Q: The target is a HAD-IIIA family hydrolase from Microcoleus.

Target sequence: MTTKVLLVDLDGTIRETASGKTFINEPTDQKAIEGVQEAIEHLSDKFTIIGVTNQGGVAAGHKSLASAIEEQRITLELFPRISEIFFCPNGGESCYQVSRGNEPIEFSAPLSGDGTKISCRKPGYGMLLLASRPLAEPKDCIMIGDRQEDKDAAEAYKIQFFWASVLKNPEEWRNVK

Starting minibinder: METEKEKAQRYYLNGKWYFEVLELGWLKKESIRRNYKIMKERYEYLKEKGYMSKELADEMLAKLEAVR

This is the structural model for those sequences.
């Protein structure tokens, strides 16, 4: 069915605050970055698209877990072609899978073959693994993000990485494969 | 927007993965408890819509009850 997965970062890649504040803390304080909705619509013809975001503000006490869940649900409404969003609300011990209309599913950090934890928090790749492996092998996954931690997570998972700027240029995102 | 067939395939693969990660020890006991409702709803959806045989769906639902 689905043969390829796009793992996409959220903040600074596809969404930003509506208010101009640095961080989205109120779930409704978000908007799509200009031009990115068109890029996501196009890429969704080739990829199953899953959001992957660090939400350390939960553990830091800046927002509740419930607020972070609602925040991701609102993002799913802004981007109808994104299938699900995974977020890590802590230091990497677990992450949450948010879908439309369902309660989130919580996963613990994966273990590597030698039993060490693979952190869910980027630059760890645990969240990328949990999001993609039901659908595709790493060779059939790509990641797009705007921070070094996104690139490092993609490299650790051994998947191709593109900088978020590709989403702002039609000649670039038409060539993402 | 995801088609019904695409949603069913994703639910099927995610359910298979869920039990694999459970076997690997990648689920906290609290998470297993909280995930019960959504996993049950997904398997009931697959059964009702005919994307999974009644026999297999009932087997998976029984496994879900056993780890509850």
């Amino acid at each position: 069915m689905t043969t390829k997965v796009l793992l996409v970062d959220l903040d600074g890649t596809i969404r930003e605050t509506a208010s101009g504040k640095t961080f989205i803390n109120e779930p409704t304080d978000q908007k799509a970055i200009e031009g990115v909705q068109e890029a996501i619509e196009h890429l969704s013809d080739k990829f199953t698209i899953i959001g992957v975001t660090n939400q350390g503000g939960v553990a830091a006490g800046h927002k509740s877990l419930a607020s972070a869940i609602e925040e991701q649900r609102i993002t799913l409404e802004l981007f109808p072609r994104i299938s699900e969003i995974f977020f890590c609300p802590n230091g990497g011990e677990s992450c949450y899978q948010v879908s439309r209309g369902n309660e989130p599913i919580e996963f613990s950090a994966p273990l590597s073959g030698d039993g060490t934890k693979i952190s869910c928090r980027k630059p760890g790749y645990g969240m990328l693994l949990l999001a993609s492996r039901p659908l595709a092998e790493p060779k059939d996954c790509i990641m797009i993000g705007d921070r070094q931690e996104d690139k490092d997570a993609a490299e650790a998972y051994k998947i191709q990485f593109f900088w978020a700027s590709v989403l702002k240029n039609p000649e670039e995102w038409r060539n993402v494969k | 927007m995801e088609t019904e067939k695409e949603k069913a395939q994703r639910y099927y693969l995610n359910g298979k993965w869920y039990f694999e990660v459970l076997e690997l020890g990648w689920l906290k006991k609290e998470s297993i408890r909280r995930n019960y409702k959504i996993m049950k709803e997904r398997y009931e959806y697959l059964k009702e819509k005919g994307y999974m045989s009644k026999e297999l769906a009932d087997e998976m639902l029984a496994k879900l009850e056993a780890v509850r």

A: All structures and binding effects discussed here are inferred by computation, not measured.

Q: What does V21L+S31H+R34H do to the binder?

A: It is predicted to impair binding, so the start remains the running best. Originally, binder V21 rests against target F107, while binder S31 hydrogen-bonds to target E106 and binder R34 forms a salt bridge with it. The variant has no reliable placement, but histidine, usually uncharged, probably replaces arginine poorly beside that glutamate.

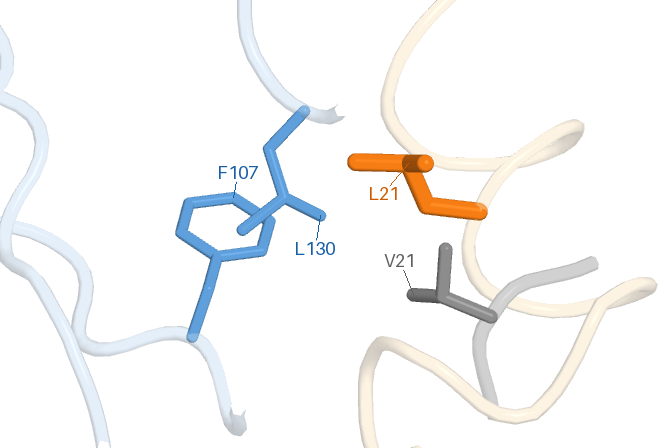
Binder change V21L near target F107 and L130, with the old side chain gray, the new one orange and target residues blue. Each close-up shows one of several predicted models, with close polar atoms joined by dashes; the text counts only contacts that most of the models share.

Q: What about E6F+L27Q+N35I?

A: This is computed to be unfavorable. Binder E6 has no stable contact to lose, but loop residue L27 lies against target F107, and binder N35 meets target I105 and hydrogen-bonds to the target E106 backbone. The new contacts are uncertain. Glutamine may suit the aromatic ring less well, and an isoleucine side chain cannot hydrogen-bond.

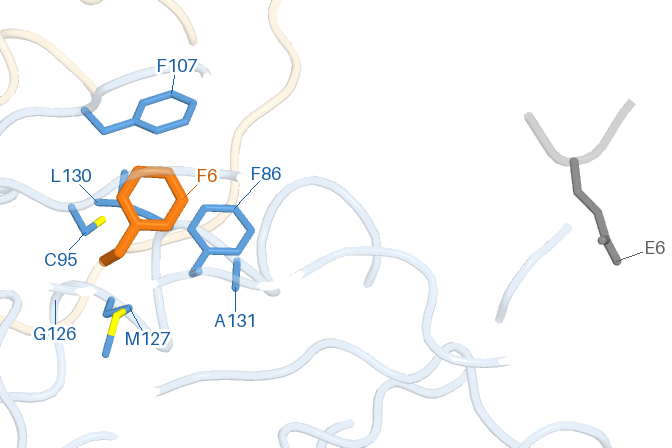
E6F overlaid on the earlier pose, with target F86, F107 and M127.

Q: How does N14S+W26F fare?

A: It is predicted to destabilize the complex. Binder N14 only grazes the target, whereas loop residue W26 hydrogen-bonds through its backbone to target S108 and nestles against target P110, L111 and L130. No dependable arrangement emerges, though the smaller phenylalanine may cover that nonpolar patch less fully.

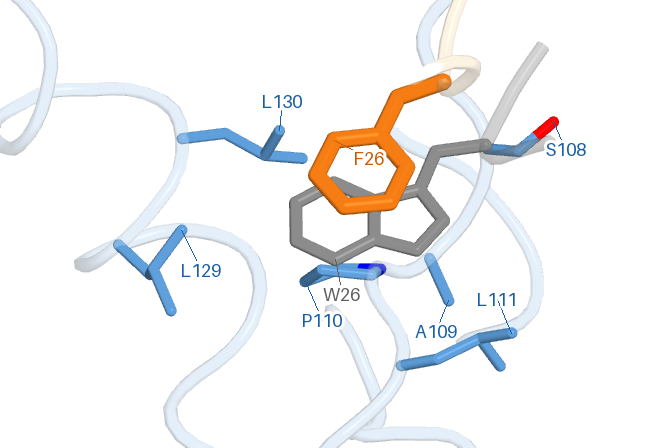
W26F beside target P110, L111 and L130.

Q: And N14Q+S31E+E41P?

A: The combination is predicted to be harmful, and its placement is unresolved. Binder S31, a hydrogen-bond partner of target E106, becomes an acid that could repel it. Binder E41 has no persistent contact, but proline could disrupt the second helix. The effect of N14Q cannot be separated from these.

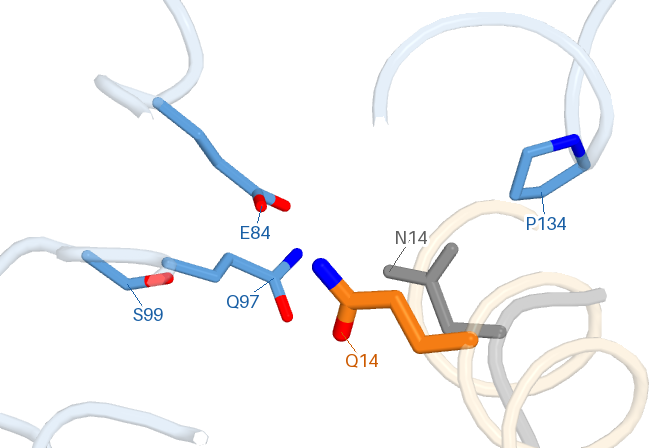
N14Q overlaid on the earlier pose, with target E84, Q97 and P134.

Q: What happens with Y18F+W26F+K28S?

A: Binding is predicted to be impaired. In the start, binder Y18 brushes target F107, and the binder K28 backbone hydrogen-bonds to target S108. Serine could keep that bond, so shrinking binder W26 beside target P110 and L111 is again a suspect, although there is no trustworthy structure to check.

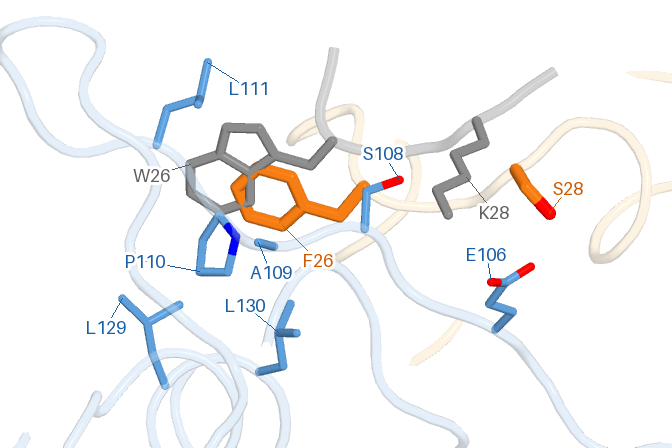
W26F+K28S with target S108, P110 and L111.

Q: What is the result of K5F+V21P+E23D?

A: It is computed to be unfavorable. Of these positions in the binder's first helix, only V21 has a steady partner, target F107. The new contacts are unknown, but proline lacks the backbone hydrogen that a helix relies on and may distort this stretch.

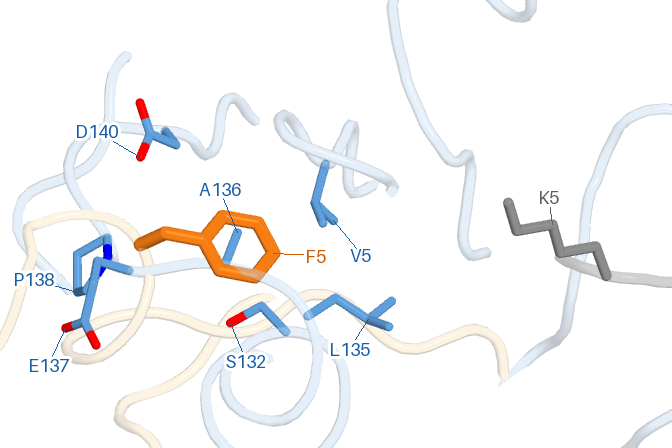
K5F overlaid on the earlier pose, with target L135, E137 and P138.

Q: How about R10E+R34H+E41P?

A: These changes are predicted to destabilize the complex. They remove the arginines forming salt bridges from binder position 10 to target E84 and from position 34 to target E106. The variant cannot be placed with confidence. Lost attraction, repulsion from the new glutamate and a proline within a helix are all plausible causes.

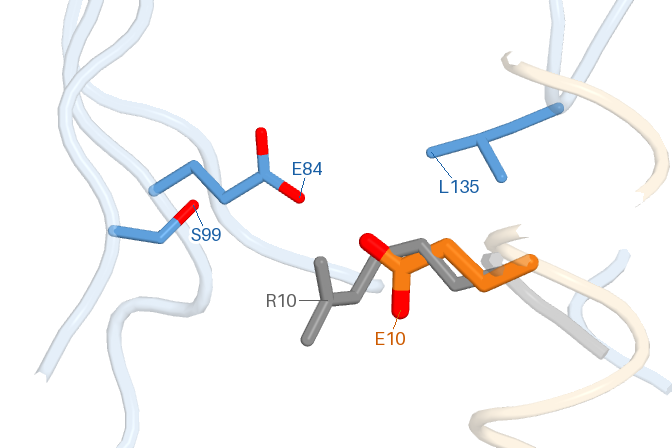
R10E overlaid on the earlier pose, with target E84, S99 and L135.

Q: What does Q9F+K28S+S31Q do?

A: It is predicted to be harmful. Binder Q9 makes no lasting contact, K28 bonds through its backbone to target S108, and binder S31 bonds to target E106. Glutamine may be too long to preserve serine's geometry, but with the new arrangement uncertain, the contacts offer no clear explanation.

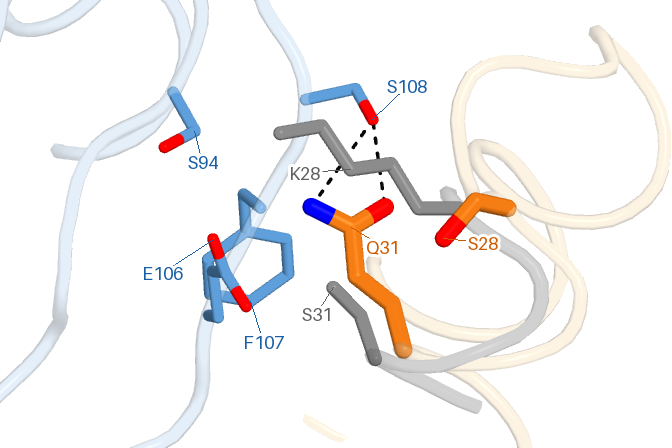
S31Q+K28S near target E106, F107 and S108.

Q: And L13V+S31D?

A: This pair is predicted to impair binding, with no well-defined complex. Binder L13 leans on target P134, and valine is both shorter and less suited to a helix. Aspartate at binder position 31 may also repel target E106, which the serine hydrogen-bonds to.

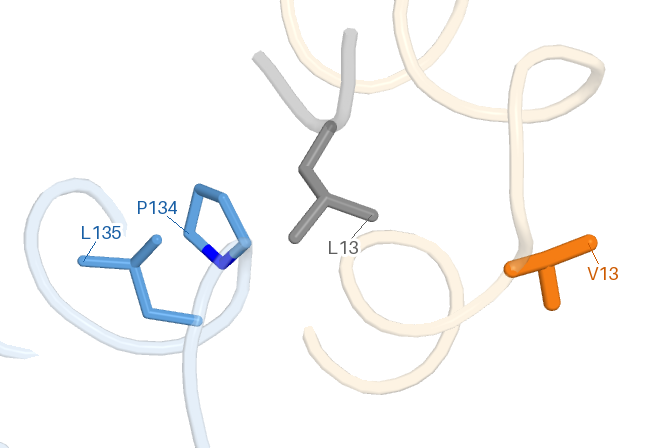
L13V overlaid on the earlier pose, with target P134 and L135.

Q: What comes of W17I+S31R?

A: It is computed to be unfavorable. Binder W17, in the first helix, spreads across target L129, R133 and P134, a surface that isoleucine probably cannot span. Arginine might attract target E106, but no reliable model shows such a pairing.

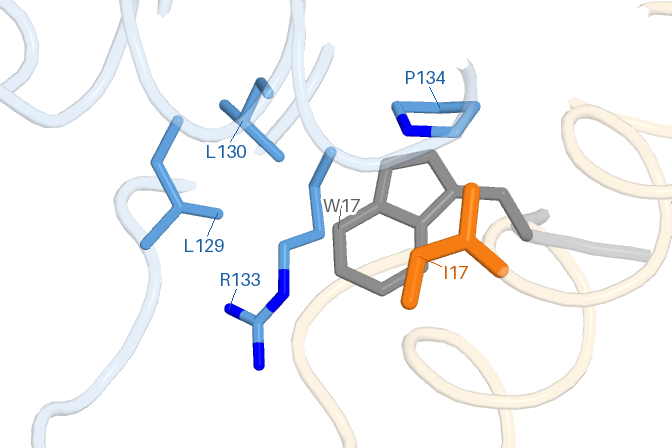
W17I with target L129, L130, R133 and P134.

Q: How does E6K+W26T+L27N compare?

A: It is predicted to destabilize the complex, leaving the start as the running best. Binder E6 has no regular partner, but W26 and L27 together cover target F107, P110, L111 and L130. The new contacts are undetermined, though small polar replacements would likely give up much of the loop's hydrophobic contact.

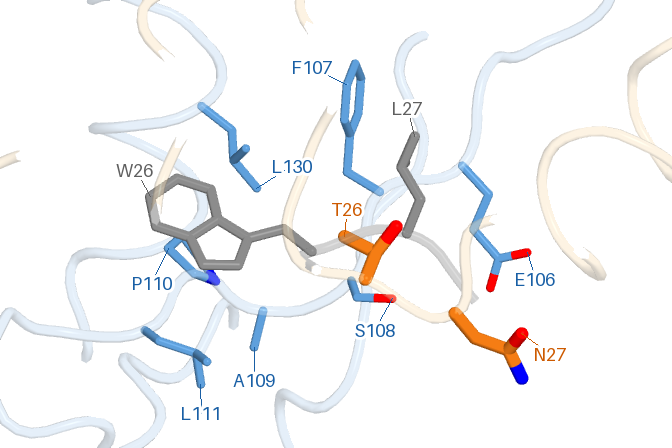
W26T+L27N overlaid on the earlier pose, with target F107, P110 and L111.

Q: What about M1G+V21L+S31I?

A: This is predicted to improve binding greatly and becomes the running best, with all its changes carried forward. Binder position 31 trades its hydrogen bond to target E106 for nonpolar contact with target I105. Binder L21 still meets target F107, and binder G1, like the methionine, only skims target R81.

Elsewhere, binder Y18 gains a hydrogen bond to target Q97 and settles against target F107, while binder N35 leaves target I105 and bonds to the target E103 backbone. A better fit around target I105 and F107 may explain the gain, but no change is isolated. V21L also appears in the unfavorable first variant, so it guarantees nothing alone.

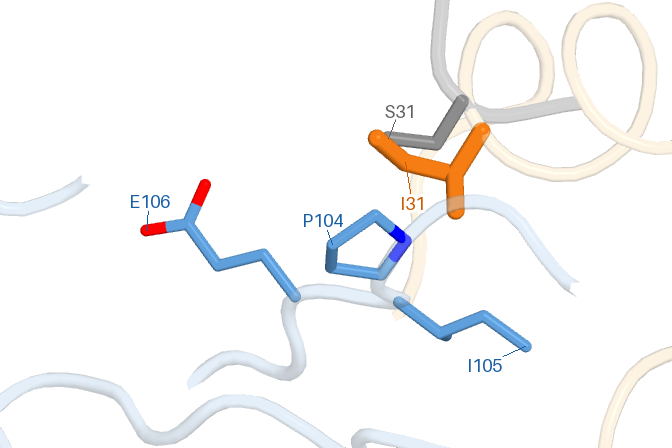
S31I with target P104, I105 and E106, the old binder overlaid on the new pose.

Q: From there, what does E2P+N35W+I38H do?

A: It is predicted to be very harmful. Binder E2 lightly touches target T48 and S83, and binder I38 just reaches target G101 and N102. Binder N35 is more engaged, resting on target E103 and bonding to its backbone. The variant finds no convincing position, perhaps because bulky tryptophan cannot reproduce that close polar fit.

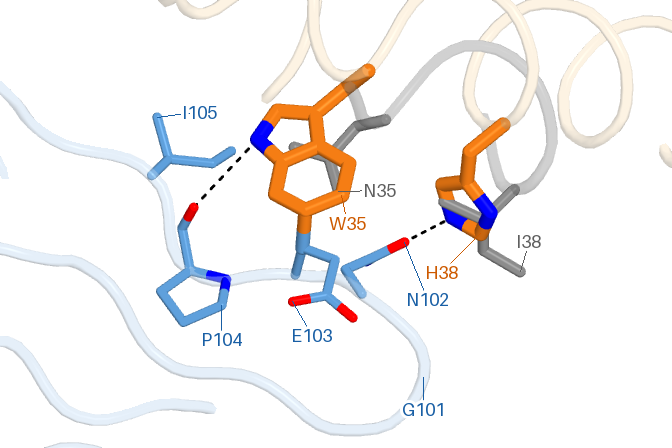
N35W+I38H beside target N102, E103 and I105.

Q: And R10V+W17M+N35F?

A: This is computed to be strongly unfavorable. In the running best, binder R10 forms a salt bridge with target E84, binder W17 covers target L129, L130, R133 and P134, and binder W17 and N35 hydrogen-bond to the backbones of target L130 and E103, respectively. The new geometry is unclear, but the nonpolar replacements would be expected to lose those polar links.

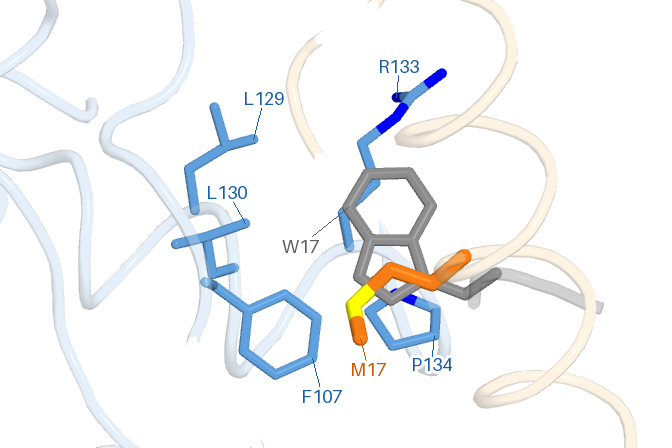
W17M among target L129, L130, R133 and P134.

Q: How does N14Q+I38T turn out?

A: It is predicted to be helpful, and both changes join the running best. Binder position 14 gives up a hydrogen bond to target E84 for glancing contacts with target E84, Q97, P134 and L135. In the second helix, binder T38 sits against target N102, which isoleucine only brushes. A small polar residue may suit that polar loop better, though either change could be responsible. The earlier setback involving N14Q may reflect its companions, S31E and E41P.

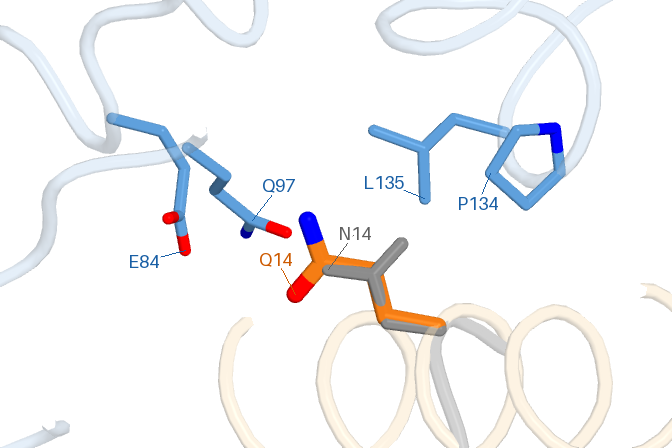
N14Q with target E84, Q97, P134 and L135.

Q: What happens with L21M+I31F+N35M?

A: It is predicted to destabilize the complex severely, so the running best stands. Binder M21 keeps target F107 and adds P134, and binder F31 still meets target I105. Binder M35, however, lies against target N102 without the old bond to the target E103 backbone.

The binder also shifts. Its E6 gains a salt bridge with target R81, but its G1 loses a backbone hydrogen bond to target D45, and its R10 leaves target E84 and L135 to approach the like-charged target R100. These polar penalties plausibly outweigh the added contacts.

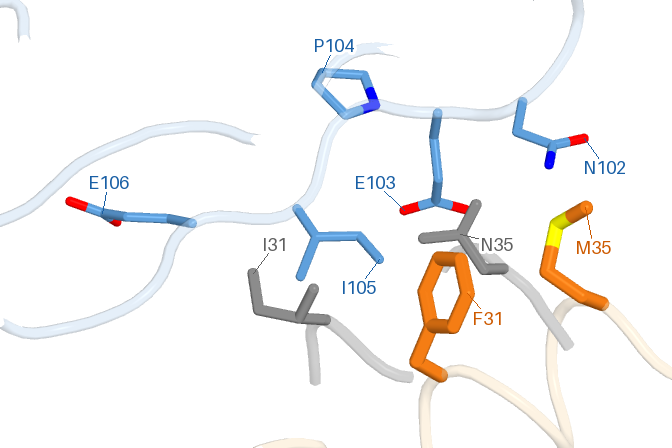
N35M+I31F near target N102, E103 and I105.

Q: Which design is best overall?

A: The start with M1G+N14Q+V21L+S31I+I38T, which is predicted to improve binding greatly and has a confidently modelled interface.

Final sequence: GETEKEKAQRYYLQGKWYFELLELGWLKKEIIRRNYKTMKERYEYLKEKGYMSKELADEMLAKLEAVR

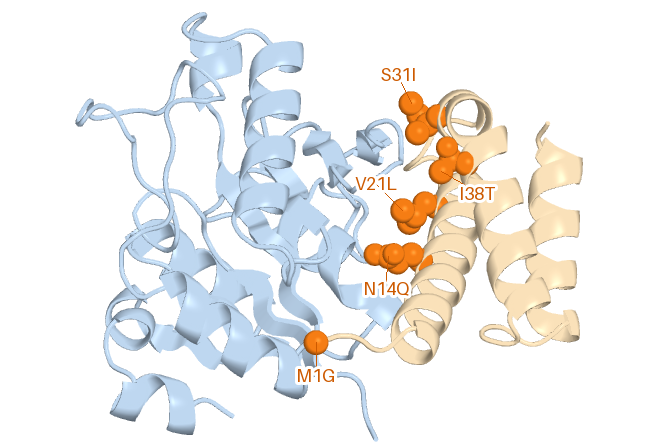
The whole final complex, with the target pale blue, the binder pale orange and side chains that differ from the start as orange spheres.

Q: What does this target want from a binder?

A: The predictions favor a hydrophobic center, with binder Y18, L21, L27 and I31 gathered around target I105 and F107. Large aromatics flank it: binder W17 on target L129, L130, R133 and P134, and binder W26 on target P110 and L111, its backbone paired with target S108.

Around that center, they favor well-matched polar groups. Binder R10 supplies a positive charge for target E84, binder Y18 hydrogen-bonds to target Q97, and binder N35 bonds to the target E103 backbone. Binder T38 and R42 meet target N102, and the binder G1 backbone reaches target D45.

Because the changes come in groups, lessons about single positions remain inferences. Still, the predictions disfavor shrinking the binder's tryptophans, making L27 polar, replacing R10, swapping N35 for a hydrophobic residue, placing a charged or larger polar side chain at position 31, and putting proline in either helix.